The target is a bacterial quercetin dioxygenase-like cupin family protein.

Target sequence: MEDAMRSIFDNFVVISPEKQVVEESNDSSLYERLGREYDGFKGHELISAYEFGEDWATWEMHPKGDEVVILLSGKVHFRLQLESGEELLTLENSGDYIIVPKGVWHTAKVDAKAGMIFITPGEGTQHKPA

Starting antibody Fv (chains H: and L:, each numbered sequentially): VH: QVQLVQSGAEVKKPGASVKVSCKAFGYTFTNYDMHWVRQAPGQGLEWVGWIDPDDGVTNYAQKFQGRVTMTRDTSISTAYMELSRLRSDDTAVYYCARANVMAPILDIWGQGTMVTVSS VL: DIQMTQSPSSVSASVGDRVTIACRASESIFNFLNWYQQRPGKAPQLLIYAASRLYSGVPSRFSGSGSGTDFTLTINSLQPEDFATYYCQQYLDEPWTFGGGTKLEIK

Structure prediction before any mutation:
């Protein structure tokens, strides 16, 4: 309809291995539904968006593929634990982005309330305290 | 329908080994990690570890390291847990449980396999 | 290891009652907490994940709350099928650990 514009903050996008696109409501059952209805999310990508007002409480790692993080607003500093050593990457202009390689632990320090888009393989994400 | 069906009860003597099987139905076996959890009689739940059935990679709780081996046969969608050098305090019901890959939850459980270790 | 402590260890209640069960972690686990129900002689079944999210098919009379170290499972208007043992479980760090359980008995 005429008011069919959707926000990536409210409706996430799943891309199948066959390049089909499915919209998923960002509600309380999302993660359980994604795991149940996409046959283990094998070969799928999730496009999601979140706002952060505080530093991340945990490190994250995606073992099954690279993640793209795109800044929409605000300012954040990502810390990546690479084999070559820790790297600090600042996202401060709309459209700034980073690529988090698979297997790399990362966390974020939020300088100004930030909206970000994540393009994530999704399966097997791990966490540890920051 | 999604379900996990485990092998039958076992009675073993101390020092022996036991191998419990867990057959998956109704989903793609290699797409979900398989966890094992045990429950001693009248006690709570204890996590043993997991296997990724796609590549066979495993992770075990430290207390079982060196005594537990998790394997799978992808041709028959079956996971296995073998526990060696059994002791009387290994007497428990052993459950397999499927992990959801988008959230670390155990959403489908097998019916359990009672393993009794007695001299 | 992260230790999970449940209280009470048992509770007696009647059909229609409201029951709360507490779970405490030895260190902050943020919202990385699941709740399971286990009926006698049956495997555990997932009720709630991420502290407050209801698993598919679980009745809305179940709810979870809390974050950090203190968590609560609430059952509104108990039904006969709710008499079981309930376990919390943290998944922030391996080994994954469970609370000792809370047995809910009919009064």
């Amino acid at each position: 309809m005429e008011d069919a514009m959707r926000s990536i903050f409210d409706n996430f996008v799943v891309i199948s291995p066959e390049k089909q696109v499915v919209e998923e409501s960002n509600d309380s059952s999302l993660y359980e539904r994604l795991g149940r209805e996409y046959d283990g999310f094998k070969g799928h990508e999730l496009i999601s968006a979140y706002e952060f007002g505080e530093d991340w409480a945990t490190w994250e790692m995606h073992p099954k593929g690279d993640e793209v993080v795109i800044l929409l607003s605000g300012k954040v500093h990502f810390r990546l634990q690479l084999e070559s050593g820790e790297e600090l990457l600042t996202l401060e202009n709309s459209g700034d982005y980073i690529i988090v390689p698979k297997g790399v632990w990362h966390t974020a320090k939020v300088d100004a309330k930030a909206g970000m888009i994540f393009i994530t393989p999704g399966e097997g994400t791990q966490h540890k305290p920051a | 329908q999604v379900q996990l069906v485990q092998s039958g009860a076992e009675v073993k003597k101390p020092g022996a080994s036991v191998k419990v099987s867990c057959k998956a139905f109704g989903y793609t076996f290699t797409n979900y990690d398989m966890h094992w959890v045990r429950q001693a009689p009248g006690q709570g739940l204890e996590w043993v570890g997991w296997i990724d059935p796609d590549d066979g990679v495993t992770n075990y709780a430290q207390k079982f390291q060196g005594r537990v081996t998790m394997t799978r046969d992808t041709s028959i969608s079956t996971a296995y847990m073998e526990l060696s050098r059994l002791r009387s305090d290994d007497t428990a019901v052993y459950y397999c449980a499927r992990a959801n890959v988008m959230a670390p939850i155990l959403d489908i459980w097998g019916q359990g396999t009672m393993v009794t270790v007695s001299s | 290891d992260i230790q999970m402590t449940q209280s009470p260890s048992s509770v007696s209640a009647s059909v229609g009652d409201r029951v709360t069960i507490a779970c405490r972690a030895s260190e902050s686990i943020f919202n990385f907490l699941n709740w399971y129900q286990q009926r006698p002689g049956k495997a555990p079944q997932l009720l709630i994940y991420a502290a407050s999210r209801l698993y598919s098919g679980v009745p809305s009379r179940f709810s979870g709350s809390g974050s950090g170290t203190d968590f609560t499972l609430t059952i509104n208007s108990l039904q006969p099928e709710d008499f079981a043992t309930y376990y919390c479980q943290q998944y922030l760090d391996e080994p994954w650990t469970f609370g000792g359980g809370t047995k809910l008995e009919i009064k």

Every structure and every change in binding described here is computed, not measured.

## Design 1: H:V101T

The H:V101T variant's predicted affinity for the target is far higher than that of the starting antibody. In CDR-H3, valine rests against the target's G40 and E123 and makes a backbone hydrogen bond with G124. Threonine has nearly the same shape, keeps those contacts and adds a hydrogen bond to the G40 backbone. That bond probably explains the gain, which comes even though H:D52 and H:D54 lose their salt bridges to the target's K64 and K42. This design becomes the parent.

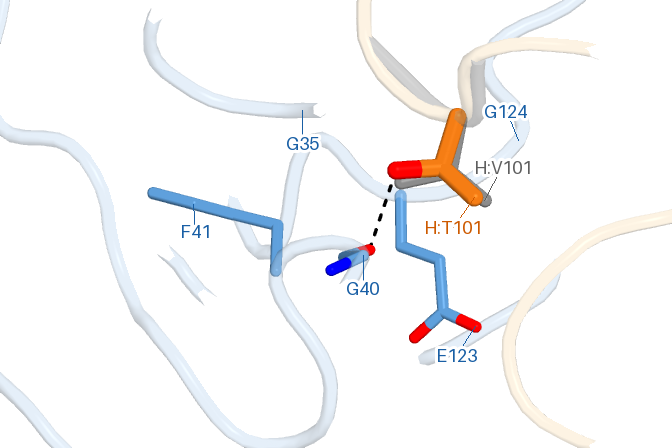
H:V101T, with the old side chain in gray, the new one in orange, and target residues G35, G40, F41, E123 and G124 in blue. In every panel, a dashed line is a polar contact in that particular model; the text goes by what most predictions agree on, which may be fewer bonds.

## Design 2: H:N100L

After H:N100L, the computed affinity is far lower. The parent's CDR-H3 asparagine hydrogen-bonds to the backbone of E32 and lies against G35, both in a target helix. With leucine, the complex cannot be modelled reliably. Leucine is similar in size but has no amide, so this spot against the helix backbone seems to need a compact polar group.

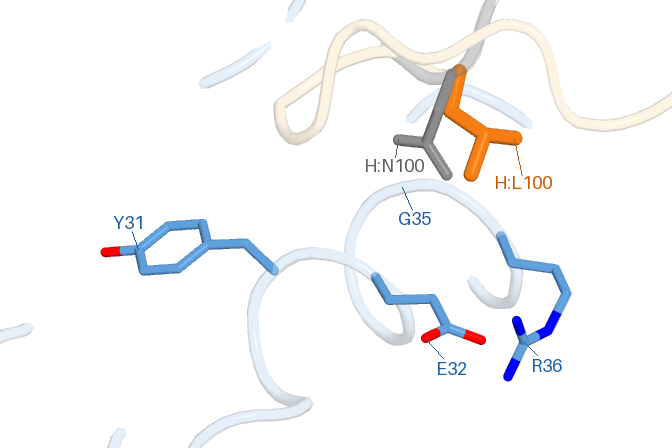
H:N100L beside target residues Y31, E32, G35 and R36.

## Design 3: H:D54L

Next to the parent, the H:D54L variant is predicted to bind about equally well. This CDR-H2 aspartate has no lasting contact with the target in the parent, and leucine finds none either. The charge appears dispensable here, but with nothing gained, H:D54 stays.

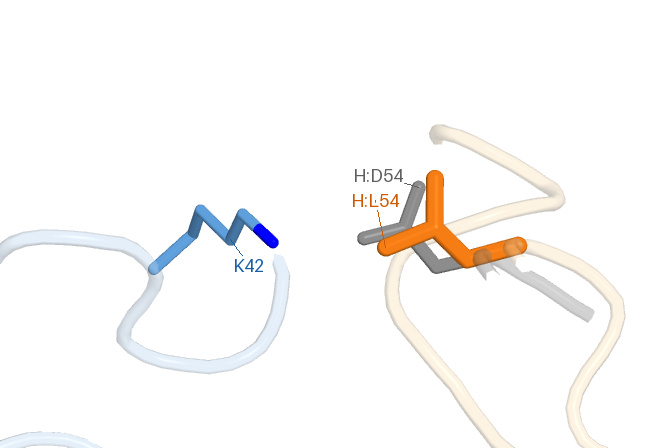
H:D54L shown with the target's K42.

## Design 4: H:M102S

The H:M102S variant's modelled affinity falls far below the parent's. This CDR-H3 methionine nestles among the target's Y31, L34, G35, F41 and G122, a largely nonpolar patch that suits a long, flexible side chain. The serine variant has no trustworthy placement on the target. Serine is presumably too short and too polar to fill that space.

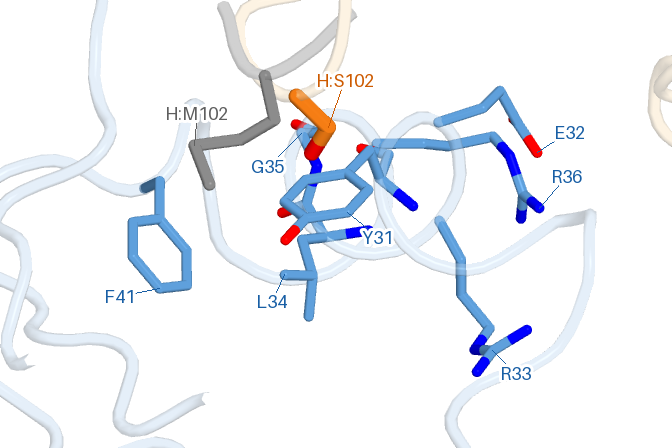
H:M102S laid onto the parent's pose, with target residues including Y31, L34, G35 and F41.

## Design 5: H:N100I

With H:N100I, the expected affinity drops sharply. As with leucine, no dependable binding mode emerges. Isoleucine's side chain cannot replace asparagine's hydrogen bond to the target's E32 backbone, and its branch close to the main chain may also fit poorly against G35.

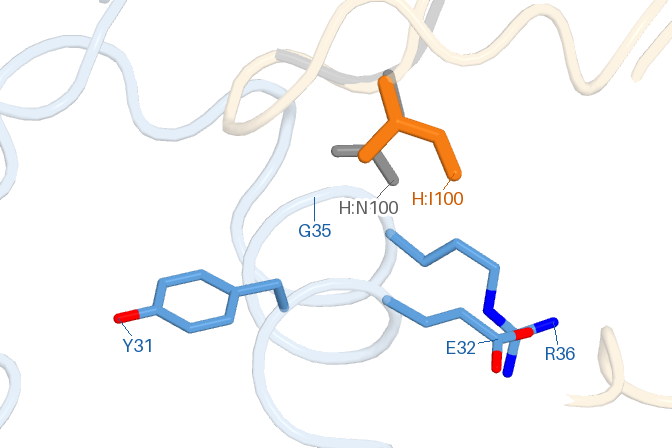
H:N100I near the target's Y31, E32, G35 and R36.

## Design 6: L:R53I

Compared with the parent, the L:R53I variant is predicted to bind better. Arginine and isoleucine both lean on the target's S28 from CDR-L2, so that contact needs no positive charge. Elsewhere, L:Y49 loses its hydrogen bond to the S28 backbone, H:A103 loses contact with the target's Y31, and H:D107 comes close to the target's like-charged E32. None of this explains the improvement. The mutation is carried forward alongside H:V101T.

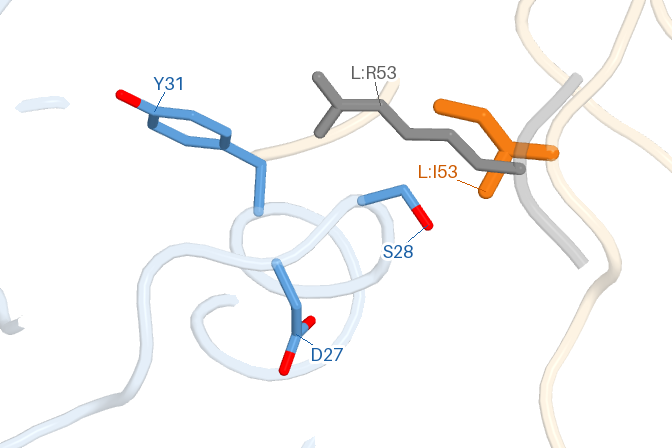
L:R53I with target residues D27, S28 and Y31.

## Design 7: H:Y32T

The computed affinity of the H:Y32T variant is far lower than the parent's. This CDR-H1 tyrosine lies across the target's D39 and G40 and hydrogen-bonds to the backbone of G35 and G40. With threonine, the antibody's position on the target is uncertain. The likely loss is the ring: glycine leaves the backbone exposed for a flat aromatic group to cover, and threonine cannot reach as far.

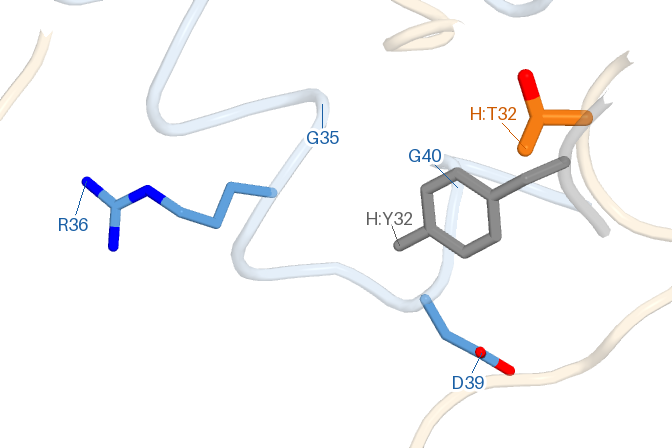
H:Y32T alongside the target's G35, R36, D39 and G40.

## Design 8: L:Y49K

After L:Y49K, predicted binding is much weaker. The parent's framework tyrosine sits against the target's E32, so a lysine might in principle pair with that acid. However, the variant yields no reliable complex in which to check. One possibility is that a long, charged side chain is hard to accommodate here, even with a glutamate nearby.

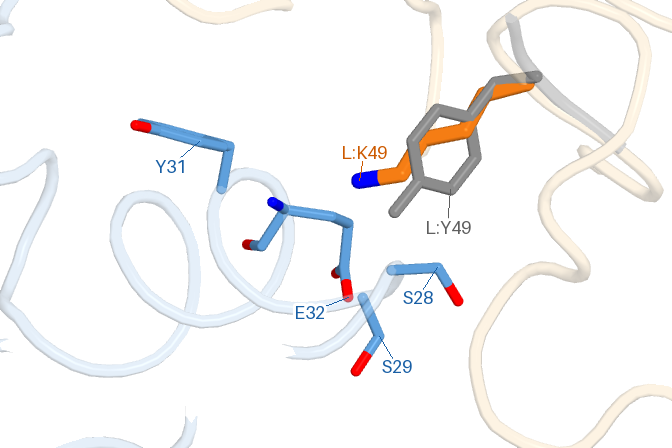
L:Y49K superimposed on the parent's pose, with target residues S28, S29, Y31 and E32.

## Design 9: H:D33Y

Set against the parent, the H:D33Y variant is expected to bind better. The CDR-H1 aspartate makes no consistent target contact, whereas tyrosine just brushes the target's P63, K64, G124 and Q126. H:D52 also regains its salt bridge to K64, H:T101 and H:A103 pick up contacts with the target's E123 and Y31, and H:D107 no longer sits close to E32. The benefit may come from the ring's longer reach, from these surrounding adjustments, or from both. This design is the new parent.

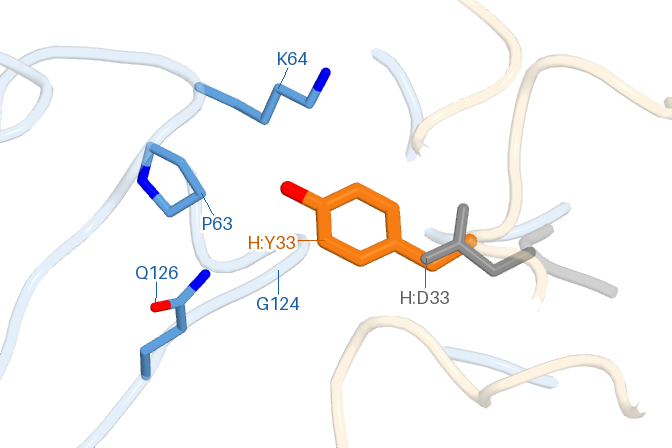
H:D33Y with target residues P63, K64, G124 and Q126.

## Design 10: H:Y33S

The H:Y33S variant's modelled affinity is lower than the parent's. Serine gives up the tyrosine's light contacts, and H:A103 comes away from the target's Y31. Since serine is also uncharged, this suggests that tyrosine contributes through its bulk, beyond simply removing the original acid. H:Y33 stays.

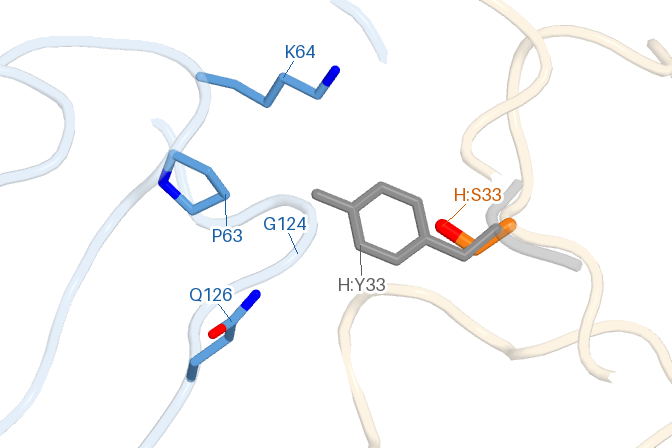
H:Y33S near the target's P63, K64, G124 and Q126.

## Design 11: H:P104N

Following H:P104N, the predicted affinity is higher. The CDR-H3 proline has no stable contact with the target, and asparagine only grazes the target's T125. Elsewhere, H:T30 gains a backbone hydrogen bond to the target's K42, H:N31 settles against D39, and H:Y33 against G124. Meanwhile H:T101 loses its hydrogen bond to G40 and its packing with G40 and E123, so those are not essential in this background. Removing proline's backbone constraint may let the loop, and with it the interface, seat differently. The mutation joins the parent.

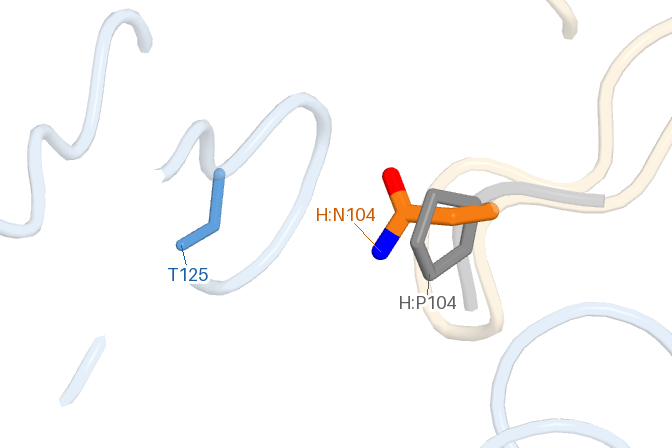
H:P104N beside target residue T125.

## Design 12: H:N100Y

Next to the parent, the H:N100Y variant is computed to bind far worse. Tyrosine still hydrogen-bonds to the target's E32 backbone and touches G35, and it adds packing against E32. Its neighbors suffer, though: H:M102 loses contact with G35, H:A103 with E32, and H:T30 with the target's K42. The large ring probably props the loop away from the helix, implying that size matters here as well as hydrogen bonding.

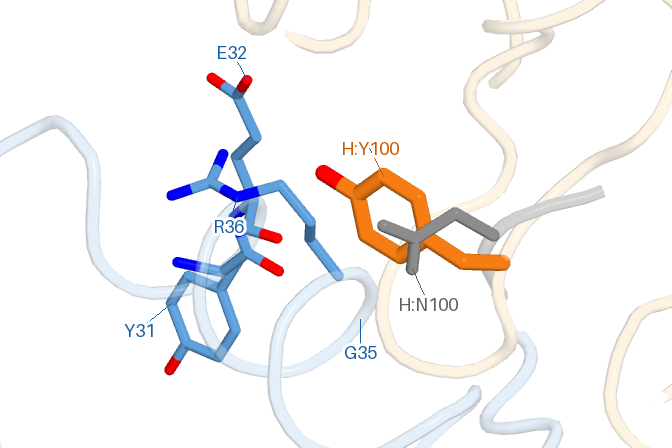
H:N100Y with target residues Y31, E32, G35 and R36.

## Design 13: L:D93I

The L:D93I variant's expected affinity is about the same as the parent's. Either side chain at this CDR-L3 position rests on the target's P129, so the contact seems indifferent to charge. H:T30 loses its bond to the target's K42 at no evident net cost. The parent is unchanged.

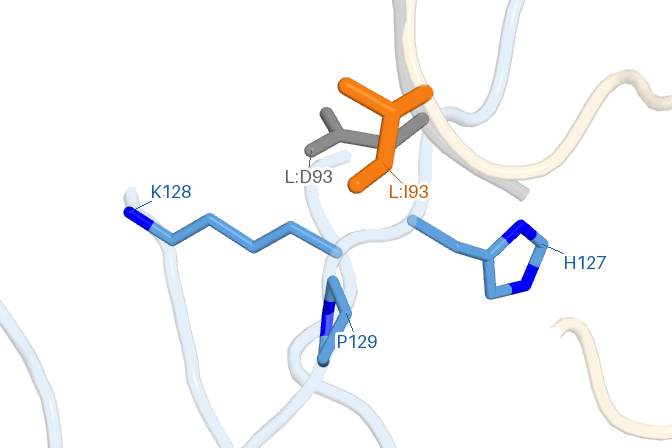
L:D93I near the target's H127, K128 and P129.

## Design 14: L:F32Y

After L:F32Y, the modelled affinity is essentially unchanged. In CDR-L1, phenylalanine contacts the target's T58 and H127, while tyrosine keeps only H127. The added hydroxyl finds no hydrogen-bond partner on the target, and either ring appears adequate. L:F32 is retained.

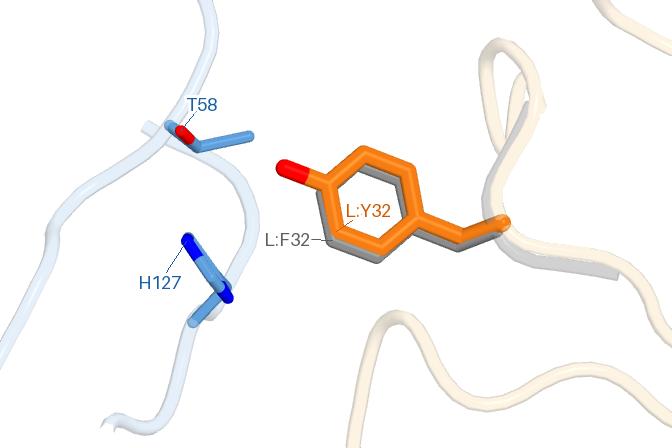
L:F32Y alongside target residues T58 and H127.

## Design 15: L:Y49N

Relative to the parent, the L:Y49N variant is predicted to bind about as well. Asparagine drops the tyrosine's contact with the target's E32 and forms no steady replacement. The ring therefore seems to add little, and the earlier L:Y49K penalty more likely comes from introducing lysine than from removing tyrosine. The mutation is not kept.

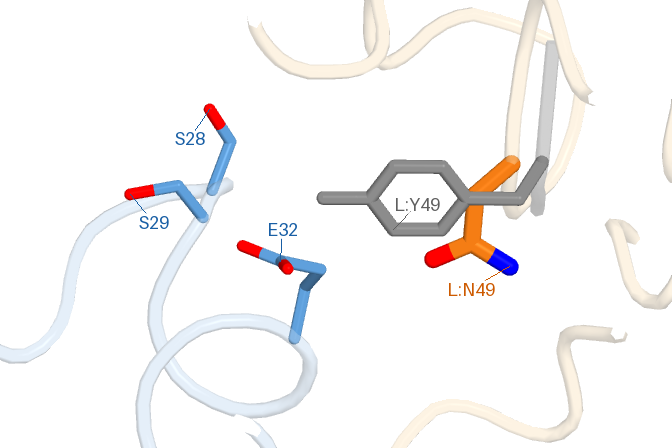
L:Y49N with the target's S28, S29 and E32.

## Design 16: H:Y32F

The H:Y32F variant's computed affinity roughly matches the parent's. Phenylalanine loses the hydrogen bonds to the target's D39 and to the backbone of G35 and G40, but still covers D39 and G40. Taken with H:Y32T, this points to the ring as the important part. Hydrogen bonds can add little overall when they merely replace bonds to water. The parent keeps its tyrosine.

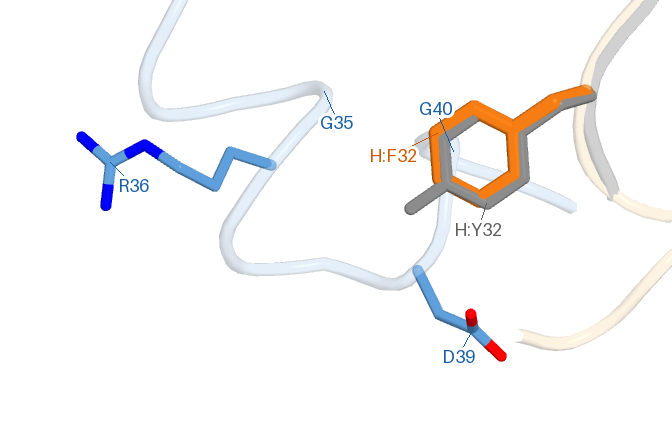
H:Y32F beside target residues G35, R36, D39 and G40.

## Putting it together

The best design overall is design 11, which carries H:V101T, L:R53I, H:D33Y and H:P104N and is predicted to bind far better than the starting antibody. Its interface is modelled with confidence.

Its sequence: VH: QVQLVQSGAEVKKPGASVKVSCKAFGYTFTNYYMHWVRQAPGQGLEWVGWIDPDDGVTNYAQKFQGRVTMTRDTSISTAYMELSRLRSDDTAVYYCARANTMANILDIWGQGTMVTVSS VL: DIQMTQSPSSVSASVGDRVTIACRASESIFNFLNWYQQRPGKAPQLLIYAASILYSGVPSRFSGSGSGTDFTLTINSLQPEDFATYYCQQYLDEPWTFGGGTKLEIK

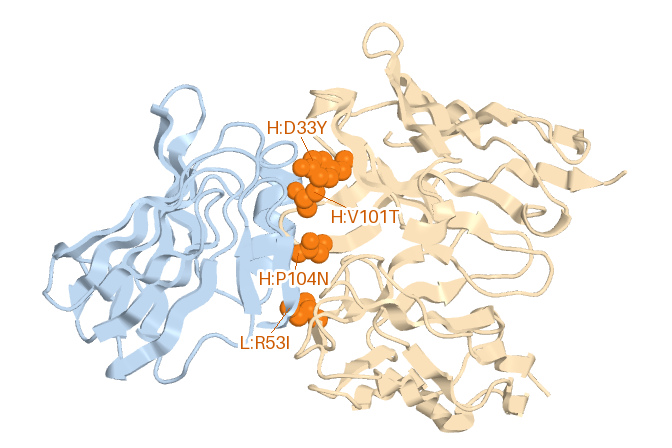
The whole complex, with the target in pale blue, the antibody in pale orange and the mutated side chains as orange spheres.

The predictions favor a binder anchored by its heavy chain on the target's Y31 to K42 helix and loop. The key side chains are a long hydrophobic one at H:M102, a compact amide at H:N100 and an aromatic ring, tyrosine or phenylalanine, at H:Y32. Toward the target's loop around G124, they prefer H:T101 to valine, H:Y33 to aspartate or serine, and H:N104 to proline. Beside the target's S28, they prefer L:I53 to arginine.

The mutations H:D54L, L:D93I, L:F32Y and L:Y49N are tolerated but bring no predicted benefit. What to avoid, by these predictions, is a small polar replacement for H:M102 or H:Y32, an aliphatic or bulky replacement for H:N100, and lysine in place of L:Y49.